Scientist: The target is a bacterial MIP18 family-like domain-containing protein, and the binder is a minibinder.
Target sequence: MGIRQQVIEQIRQCFDPEIPVNVYDLGLIYEVKVRKGVVNIEMTFTSESCPSAREIPNDIRSKVCSLDDVSECNFDIVWEPEWHPRMISEDARAELGIDEDAL
Starting binder, the first parent: SKEELFKEAEEEIKKYVEKKFPGGNPNFLLLHFLIALGKLKRWIREGKVSEEEAVKKMEDFKKKYVPPKYSEKAHRDVEELIEELKREFGR

The two are predicted to dock like this:
């Protein structure tokens, strides 16, 4: 398993406080880049005033930096494109009970 | 009972209200409506509630939980969910 995939697997261990779906499958992670042990994550929140804005990146950093080959984990918080429920992975939508026809 | 099922669907939407987003979060509200809709569709297929009852409940939820101050798009998004329910199960 490559280092980028190992990073993604750690991100899948991080959950939104209110939705029982990890933040990767929830569609909050727009990009993961790994170069020479430095992880750069482009991500969003459901709104600019989201109360969880600091907690989620801190949880991700802790888990990603537990990997032997990772020395640093940085975040770019972006607001475009705006998060939408259609960004939730197909498997997570099925687990939540969201019907594809409703999207 | 039907009352318990509809309460479960309502509690899903109330998770949004409990977060008390400053300035609102229409897409997060839409997510909770989508999950509630999924529950109602399943119960229609299982014969536990009728399409007419589910539509009424969704209309009641929209009135109660979608603030009038939200954008026209936000209101339209939830109305489209009600129309989808009618299209799937209506005659």
């Amino acid at each position: 398993m490559g280092i980028r995939q190992q990073v993604i697997e750690q991100i899948r261990q991080c959950f939104d406080p209110e939705i029982p779906v990890n933040v990767y499958d929830l569609g909050l992670i727009y990009e993961v880049k790994v170069r020479k042990g430095v992880v750069n994550i482009e991500m969003t929140f459901t709104s600019e005033s989201c109360p969880s804005a600091r907690e989620i990146p801190n949880d991700i950093r802790s888990k990603v930096c537990s990997l032997d080959d990772v020395s640093e984990c940085n975040f770019d918080i972006v607001w475009e494109p705006e998060w939408h429920p259609r960004m939730i992975s197909e498997d997570a939508r099925a687990e939540l009970g969201i019907d594809e026809d409703a999207l | 009972s039907k009352e318990e099922l509809f309460k479960e669907a309502e509690e899903e939407i109330k998770k949004y209200v409990e977060k008390k987003f400053p300035g609102g979060n229409p897409n997060f509200l839409l997510l909770h409506f989508l999950i509630a809709l999924g529950k109602l569709k399943r119960w229609i297929r299982e014969g536990k509630v009728s399409e007419e009852e589910a539509v009424k409940k969704m209309e009641d939820f929209k009135k109660k939980y979608v603030p009038p101050k939200y954008s026209e798009k936000a209101h339209r998004d939830v109305e489209e969910l009600i129309e989808e329910l009618k299209r799937e199960f209506g005659r």

Colleague: The structures are computed, and every effect on binding we discuss is a computer's estimate of the interface, not a laboratory measurement.

Scientist: The first candidate has one swap in the binder's helix 2, Ile35 to Trp. How does it fare?

Colleague: Predicted binding is greatly reduced, so the parent stays. Ile35 packs against the target's Leu96 and Ile98. Trp35 keeps Leu96 but loses Ile98, leaning on Ile19 and Pro20 instead, while binder Asn27 loses its hydrogen bond to Glu82. Trp is probably too bulky for this spot.

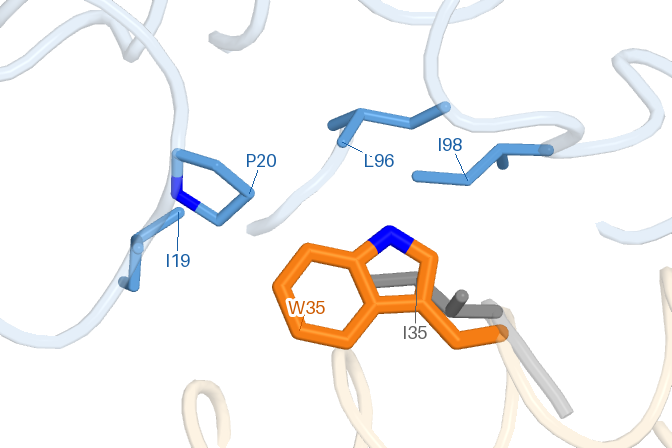
Binder Ile35 to Trp, old side chain gray and new one orange, with the target's Ile19, Pro20, Leu96 and Ile98 in blue. In every panel, a dashed line is a polar contact in that particular model; some don't hold up in repeat predictions, and the text doesn't count them.

Scientist: Next, two swaps together: Lys19 to Glu in a loop, and Asn27 to Asp in helix 2.

Colleague: This is a far poorer predicted binder than the parent, which is kept. Lys19 lies against the target's Glu18. Asn27 hydrogen-bonds to Glu82 and to the backbone of Trp83, and touches Trp83, His84 and Pro85. With both swaps, the model finds no dependable placement for either residue. Each adds negative charge near a target glutamate, so repulsion is a likely cause, though the two effects can't be separated.

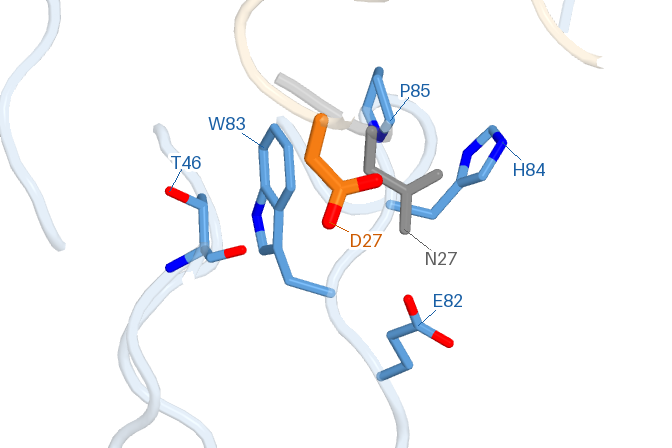
Binder Asn27 to Asp, with the target's Thr46, Glu82, Trp83, His84 and Pro85.

Scientist: What about Leu30 to Asp, also in helix 2?

Colleague: Predicted binding is much reduced, and the parent remains. Leu30 packs on the target's Pro85; Asp30 holds no lasting contact. Asn27 also loses its bond to Glu82, and binder Glu84 its packing on Asp101. A charged side chain is probably a poor replacement for a greasy one beside proline.

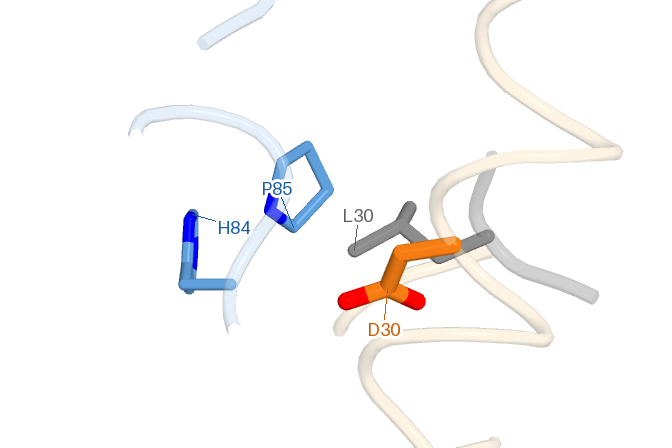
Binder Leu30 to Asp, with the target's His84 and Pro85.

Scientist: Now a pair in the loop before helix 2: Phe21 to Tyr and Pro22 to Gln.

Colleague: It is a better predicted binder, and becomes the new parent. The direct contacts don't explain why. Phe21 packs on the target's Pro51, whereas Tyr21 has no stable partner; Pro22's backbone hydrogen bond to Ser49 fades to a marginal touch from Gln22. Nearby, though, Asn25 gains packing on Glu82 and a side-chain hydrogen bond to Trp83's backbone, and Phe28 reaches Trp83. Neither swap can be credited alone.

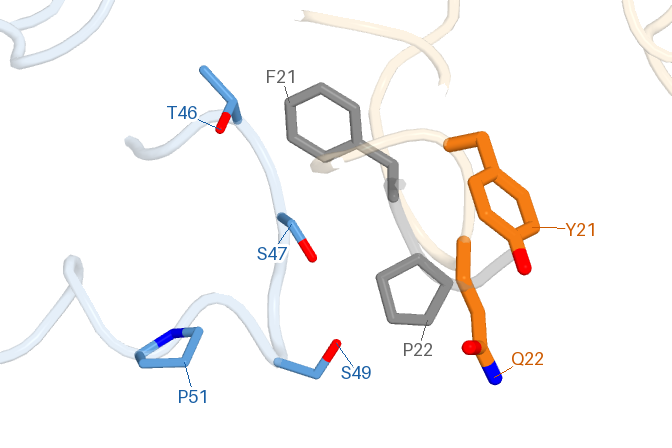
Binder Phe21 to Tyr and Pro22 to Gln, with the target's Thr46, Ser47, Ser49 and Pro51.

Scientist: On that parent, try Gly24 to Gln in the loop with Leu34 to Ile in helix 2.

Colleague: Predicted binding falls a long way, so the parent is unchanged. Gly24 only grazes the target's Thr46 and Ser47, and Gln24 finds nothing steady. Leu34 packs on Pro85, Ile98, Ala102 and Leu103; Ile34 keeps all but Ala102. Asn25 also loses its contacts with Glu82 and Trp83. Which swap does the harm is unresolved.

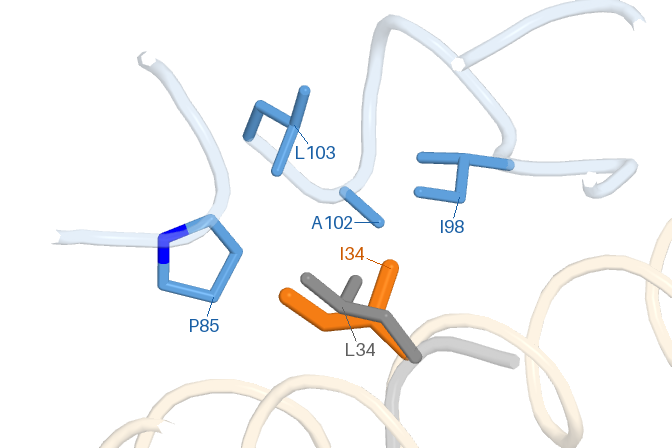
Binder Leu34 to Ile, with the target's Pro85, Ile98, Ala102 and Leu103.

Scientist: Leu31 to Asn, in the middle of helix 2?

Colleague: A far poorer predicted binder; the parent holds. Leu31 sits among the target's Ile19, Trp83, Pro85 and Ile88, and the model can't place Asn31 reliably. The likely reason is polarity: an amide is a weak substitute for leucine in such greasy surroundings.

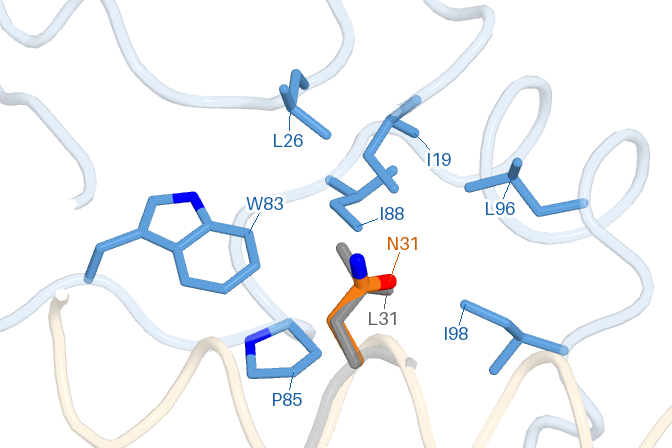
Binder Leu31 to Asn, laid onto the earlier design's pose, with the target's Ile19, Leu26, Trp83, Pro85, Ile88, Leu96 and Ile98.

Scientist: Then two aromatic swaps in helix 2, Leu34 to Tyr and Ile35 to Phe.

Colleague: Predicted binding is sharply reduced, and the parent stays. Leu34 covers the target's Pro85, Ile98, Ala102 and Leu103, while Ile35 covers Leu96 and Ile98. Neither aromatic ring gets a trustworthy position. Added bulk at two neighboring positions may be more than this surface accommodates.

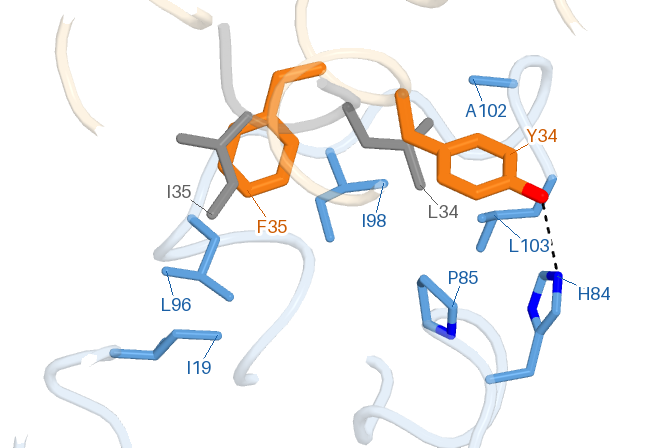
Binder Leu34 to Tyr and Ile35 to Phe, with the target's Ile19, His84, Pro85, Leu96, Ile98, Ala102 and Leu103.

Scientist: Tyr21 to Asp in the loop, with Phe28 to Ile at the start of helix 2?

Colleague: Predicted binding is essentially unchanged, so the parent is retained. Residue 21 has no firm target contact either way. Phe28 packs on the target's Leu28, Thr46 and Trp83; Ile28 keeps the last two. Asn25 trades its contacts with Glu82 and Trp83 for a hydrogen bond to Thr46's backbone. Ile28 is still greasy, which may be why so little is lost.

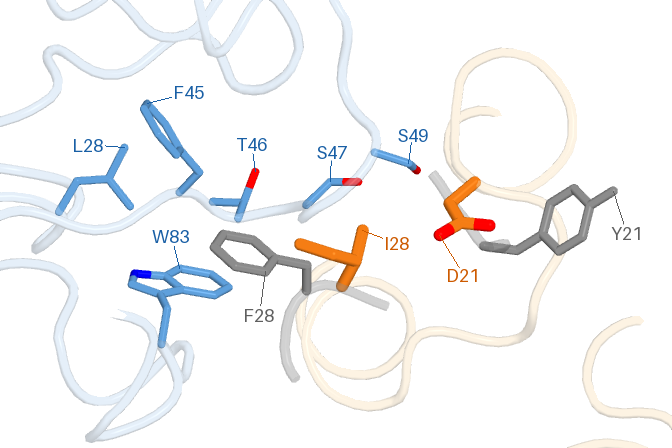
Binder Phe28 to Ile and Tyr21 to Asp, with the target's Leu28, Phe45, Thr46, Ser47, Ser49 and Trp83.

Scientist: And Asn27 to His, alone?

Colleague: A poorer predicted binder, so the parent remains. Both side chains hydrogen-bond to the backbone of the target's Trp83 and pack on Trp83, His84 and Pro85. His27 even adds contact with Glu82. The contacts don't account for the drop.

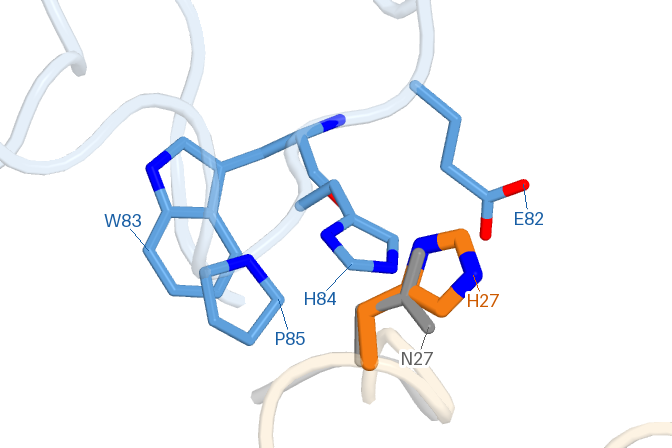
Binder Asn27 to His, with the target's Glu82, Trp83, His84 and Pro85.

Scientist: Lys19 to Arg in the loop, together with Leu34 to Tyr?

Colleague: Predicted binding is much reduced, and the parent is kept. Lys19 packs on the target's Glu18 and forms a salt bridge with it; Arg19 keeps the packing but swaps the salt bridge for a hydrogen bond to Thr46. Tyr34 retains all of Leu34's packing and adds a hydrogen bond to Ala102's backbone. So contacts alone don't explain the loss.

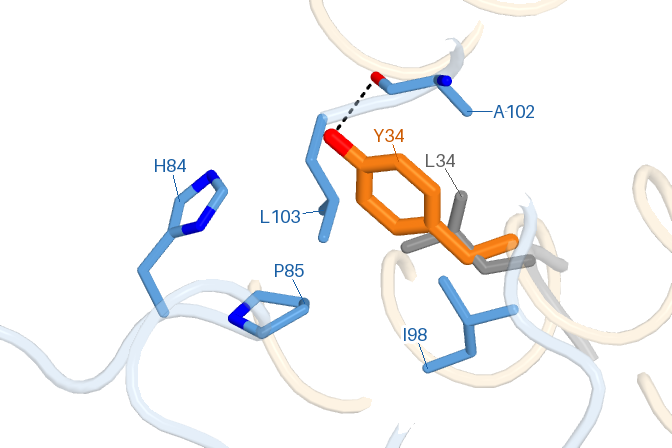
Binder Leu34 to Tyr, with the target's His84, Pro85, Ile98, Ala102 and Leu103.

Scientist: Phe28 to Gln?

Colleague: It is a poorer predicted binder than the parent, which stands. Phe28 packs on the target's Leu28, Thr46 and Trp83. Gln28 keeps only Thr46, adding a hydrogen bond there. Asn25 gives up Glu82 and Trp83 for hydrogen bonds to Ser47 and Thr46's backbone. New polar contacts evidently don't guarantee a better prediction, but the exact cause is unclear.

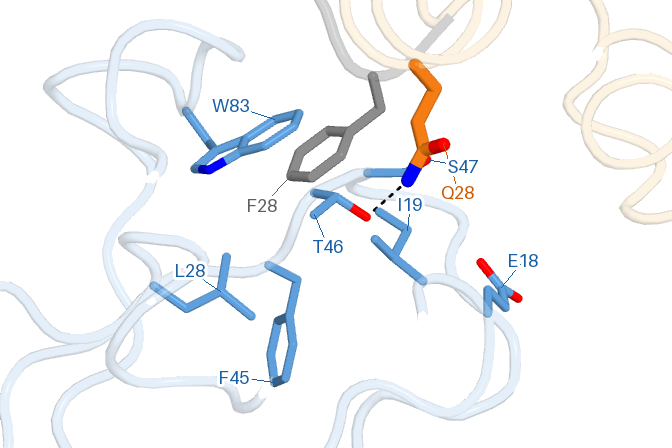
Binder Phe28 to Gln, with the target's Glu18, Ile19, Leu28, Phe45, Thr46, Ser47 and Trp83.

Scientist: Leu34 to Tyr again, now with Leu81 to Ile in helix 4.

Colleague: Predicted binding is reduced, and the parent stays. Tyr34 holds on to the target's Ile98, Ala102 and Leu103 but loses Pro85. Leu81 merely brushes Ala102, and Ile81 has no lasting contact. Losing Pro85 may contribute, but the paired swap leaves the blame open.

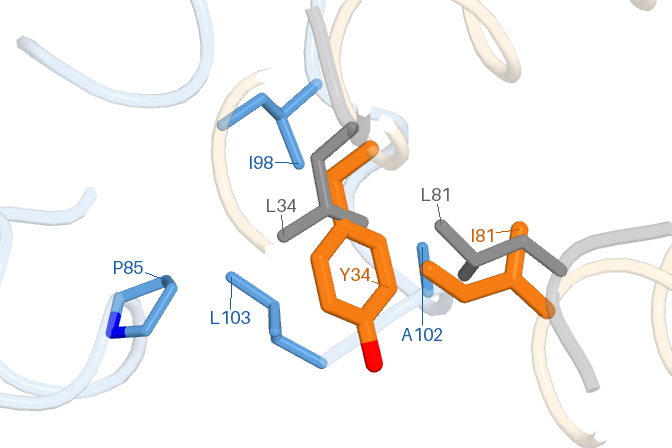
Binder Leu34 to Tyr, from the candidate that also carries Leu81 to Ile, with the target's Pro85, Ile98, Ala102 and Leu103.

Scientist: Staying in helix 4, Glu84 to Asn?

Colleague: This is a better predicted binder and becomes the parent. Glu84 puts a negative charge close to the target's Asp99 and Asp101. Asn84 instead hydrogen-bonds to Asp101's backbone and packs on Ala102. Relief from like-charge repulsion is the likely reason, and because the swap stands alone, the gain belongs to it.

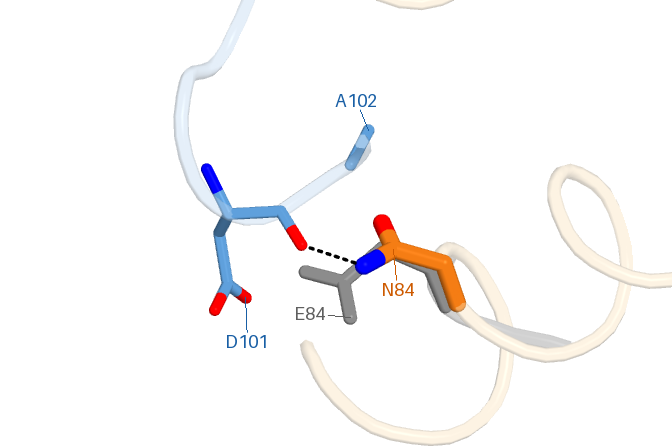
Binder Glu84 to Asn, with the target's Asp101 and Ala102.

Scientist: With Asn84 in place, what does Phe28 to Thr do?

Colleague: It leaves predicted binding about where it was, so the parent isn't replaced. Phe28 packs on the target's Leu28, Phe45, Thr46 and Trp83; Thr28 has just a hydrogen bond to Thr46's backbone. Asn25 loses contacts too. The contacts don't show why this costs so little.

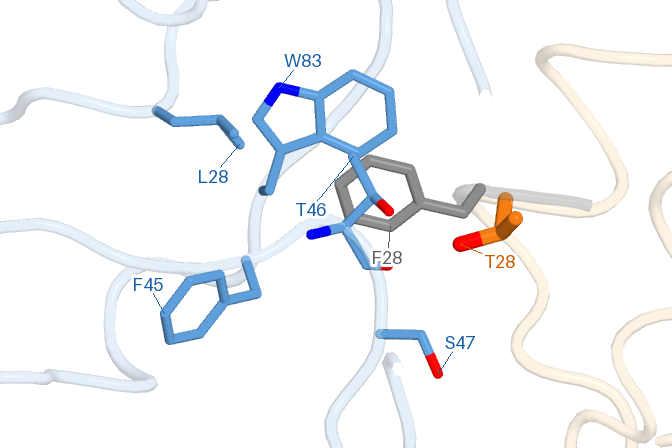
Binder Phe28 to Thr, with the target's Leu28, Phe45, Thr46, Ser47 and Trp83.

Scientist: Gln22 back to Pro in the loop, plus Phe61 to Tyr in helix 3?

Colleague: Predicted binding is improved, and this pair joins the parent. Gln22 and Pro22 make the same backbone hydrogen bond to the target's Ser49, and residue 61 has no firm target contact before or after. The interface therefore doesn't reveal the source of the gain, or which swap supplies it.

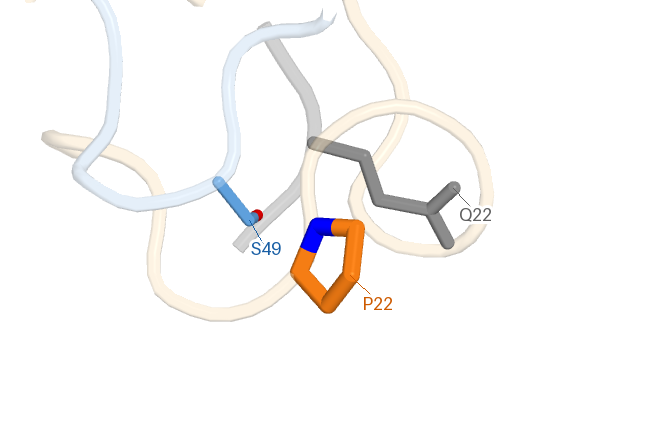
Binder Gln22 to Pro, with the target's Ser49.

Scientist: Gly23 to Asn in the loop and Leu30 to Ala in helix 2?

Colleague: A far poorer predicted binder; the parent continues. Gly23 lightly meets the target's Ser47 and Glu48, and Leu30 lightly meets His84 and Pro85. Asn23 and Ala30 keep neither. Asn25 also drops Glu82 and Trp83. Ala30's smaller greasy surface may matter, but Asn23 could equally be responsible.

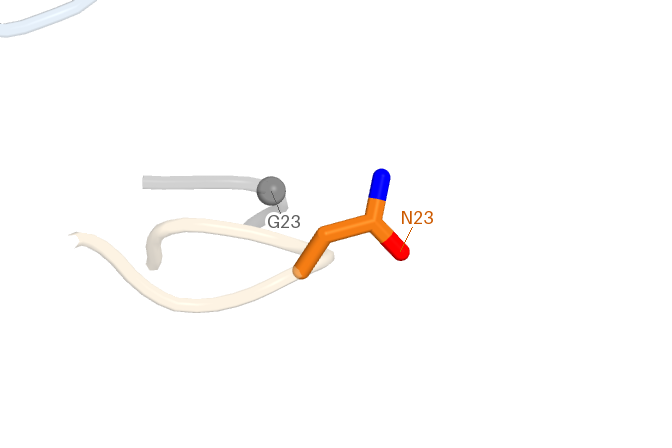
Binder Gly23 to Asn, with the old binder laid onto the new pose and no target residue close enough to be drawn.

Scientist: Asn25 to Trp in the loop, with Glu88 to Tyr in helix 4?

Colleague: Predicted binding drops heavily, and the parent is kept. Asn25 shares a backbone-to-backbone hydrogen bond with the target's Thr46, packs on Glu82 and bonds through its side chain to Trp83's backbone. Glu88 sits near Asp99, a like charge. Neither new residue is placed with any certainty. Trp25's bulk is a plausible problem, though not an isolated one.

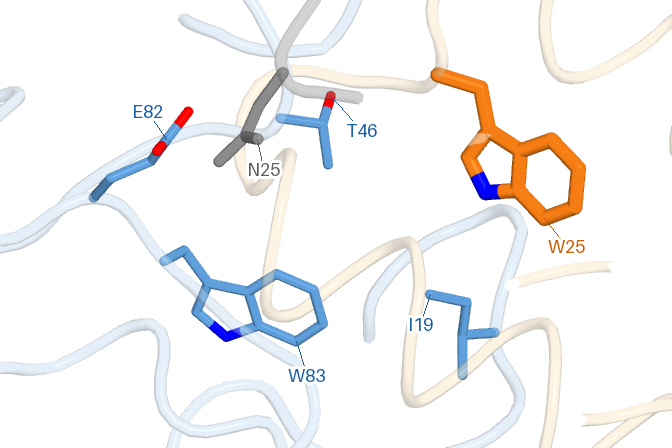
Binder Asn25 to Trp, laid onto the earlier design's pose, with the target's Ile19, Thr46, Glu82 and Trp83.

Scientist: Leu34 to Val with Gly38 to Asn, both in helix 2?

Colleague: It is a much poorer predicted binder, so the parent remains. Leu34 packs on the target's Pro85, Ile98 and Ala102, and Gly38 just reaches Gly97. The model places neither replacement securely. Asn38 adds a side chain where glycine has none, so crowding is possible, but Val34 may also contribute.

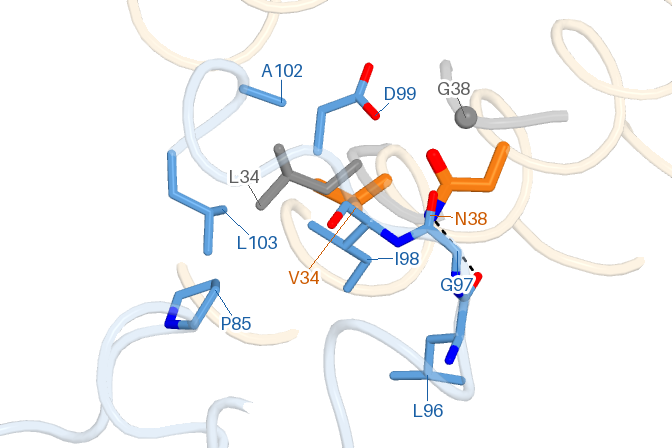
Binder Leu34 to Val and Gly38 to Asn, with the target's Pro85, Leu96, Gly97, Ile98, Asp99, Ala102 and Leu103.

Scientist: And Phe28 to Leu with Leu34 to Asn?

Colleague: Predicted binding is level with the parent's, so the parent is not replaced. Leu28 keeps the target's Thr46 and Trp83 but loses Ile19 and Leu28. Asn34 gives up Pro85, Ile98 and Ala102, then packs on Asp99 and hydrogen-bonds to its backbone. Those new polar contacts may offset the lost packing.

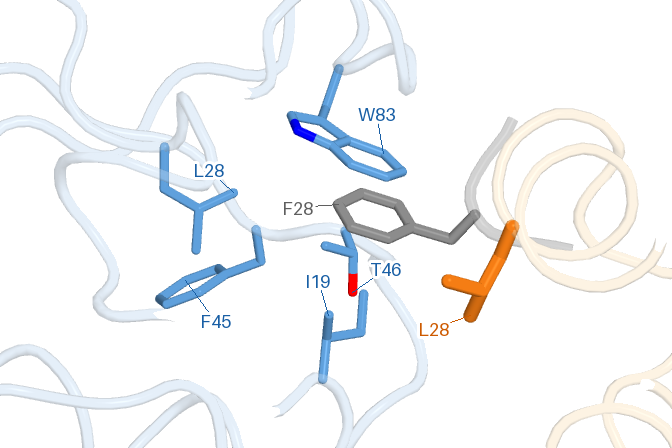
Binder Phe28 to Leu, with the target's Ile19, Leu28, Phe45, Thr46 and Trp83.

Scientist: Which design stands at the end, and how does it differ from the start?

Colleague: The parent from the Gln22 to Pro and Phe61 to Tyr candidate is the overall best, and a far better predicted binder than the start. It carries Tyr21, Tyr61 and Asn84, with Pro22 as it was originally.
Final binder: SKEELFKEAEEEIKKYVEKKYPGGNPNFLLLHFLIALGKLKRWIREGKVSEEEAVKKMEDYKKKYVPPKYSEKAHRDVEELIENLKREFGR

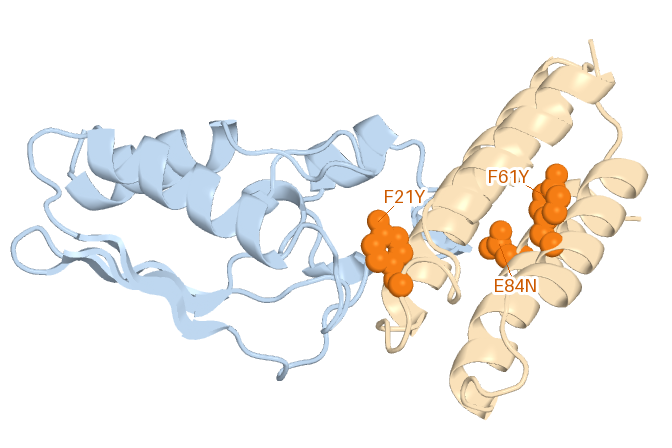
The whole final complex, target pale blue and binder pale orange, with side chains that differ from the start as orange spheres.

Scientist: What does this target want from a binder?

Colleague: The predictions favor a greasy helix 2 face. Leu31 suits the pocket around the target's Ile19, Trp83 and Ile88, and Ile35 suits Leu96 and Ile98; avoid Asn at 31 and Trp at 35. Keep Leu30 rather than Asp; Ala there is doubtful, having been tried only alongside Asn23. Leu34 is the safe choice, since Tyr, Ile and Val all appear in poorer candidates, though always with another swap. Asn34 is tolerated alongside Leu28.

Position 28 is more forgiving: Thr is neutral alone, Ile and Leu are neutral in pairs, but Gln is worse. Asn suits position 27 better than His, and Asn25 makes useful polar contacts with Thr46 and Trp83.

Charge matters as well. The target offers Glu18, Glu82, Asp99 and Asp101, so adding acids nearby looks risky. Asn84 is the clearest gain, while Lys41 and Arg45, never varied, form salt bridges with Asp99. The benefits seen with changes at 21, 22 and 61 remain shared and unexplained.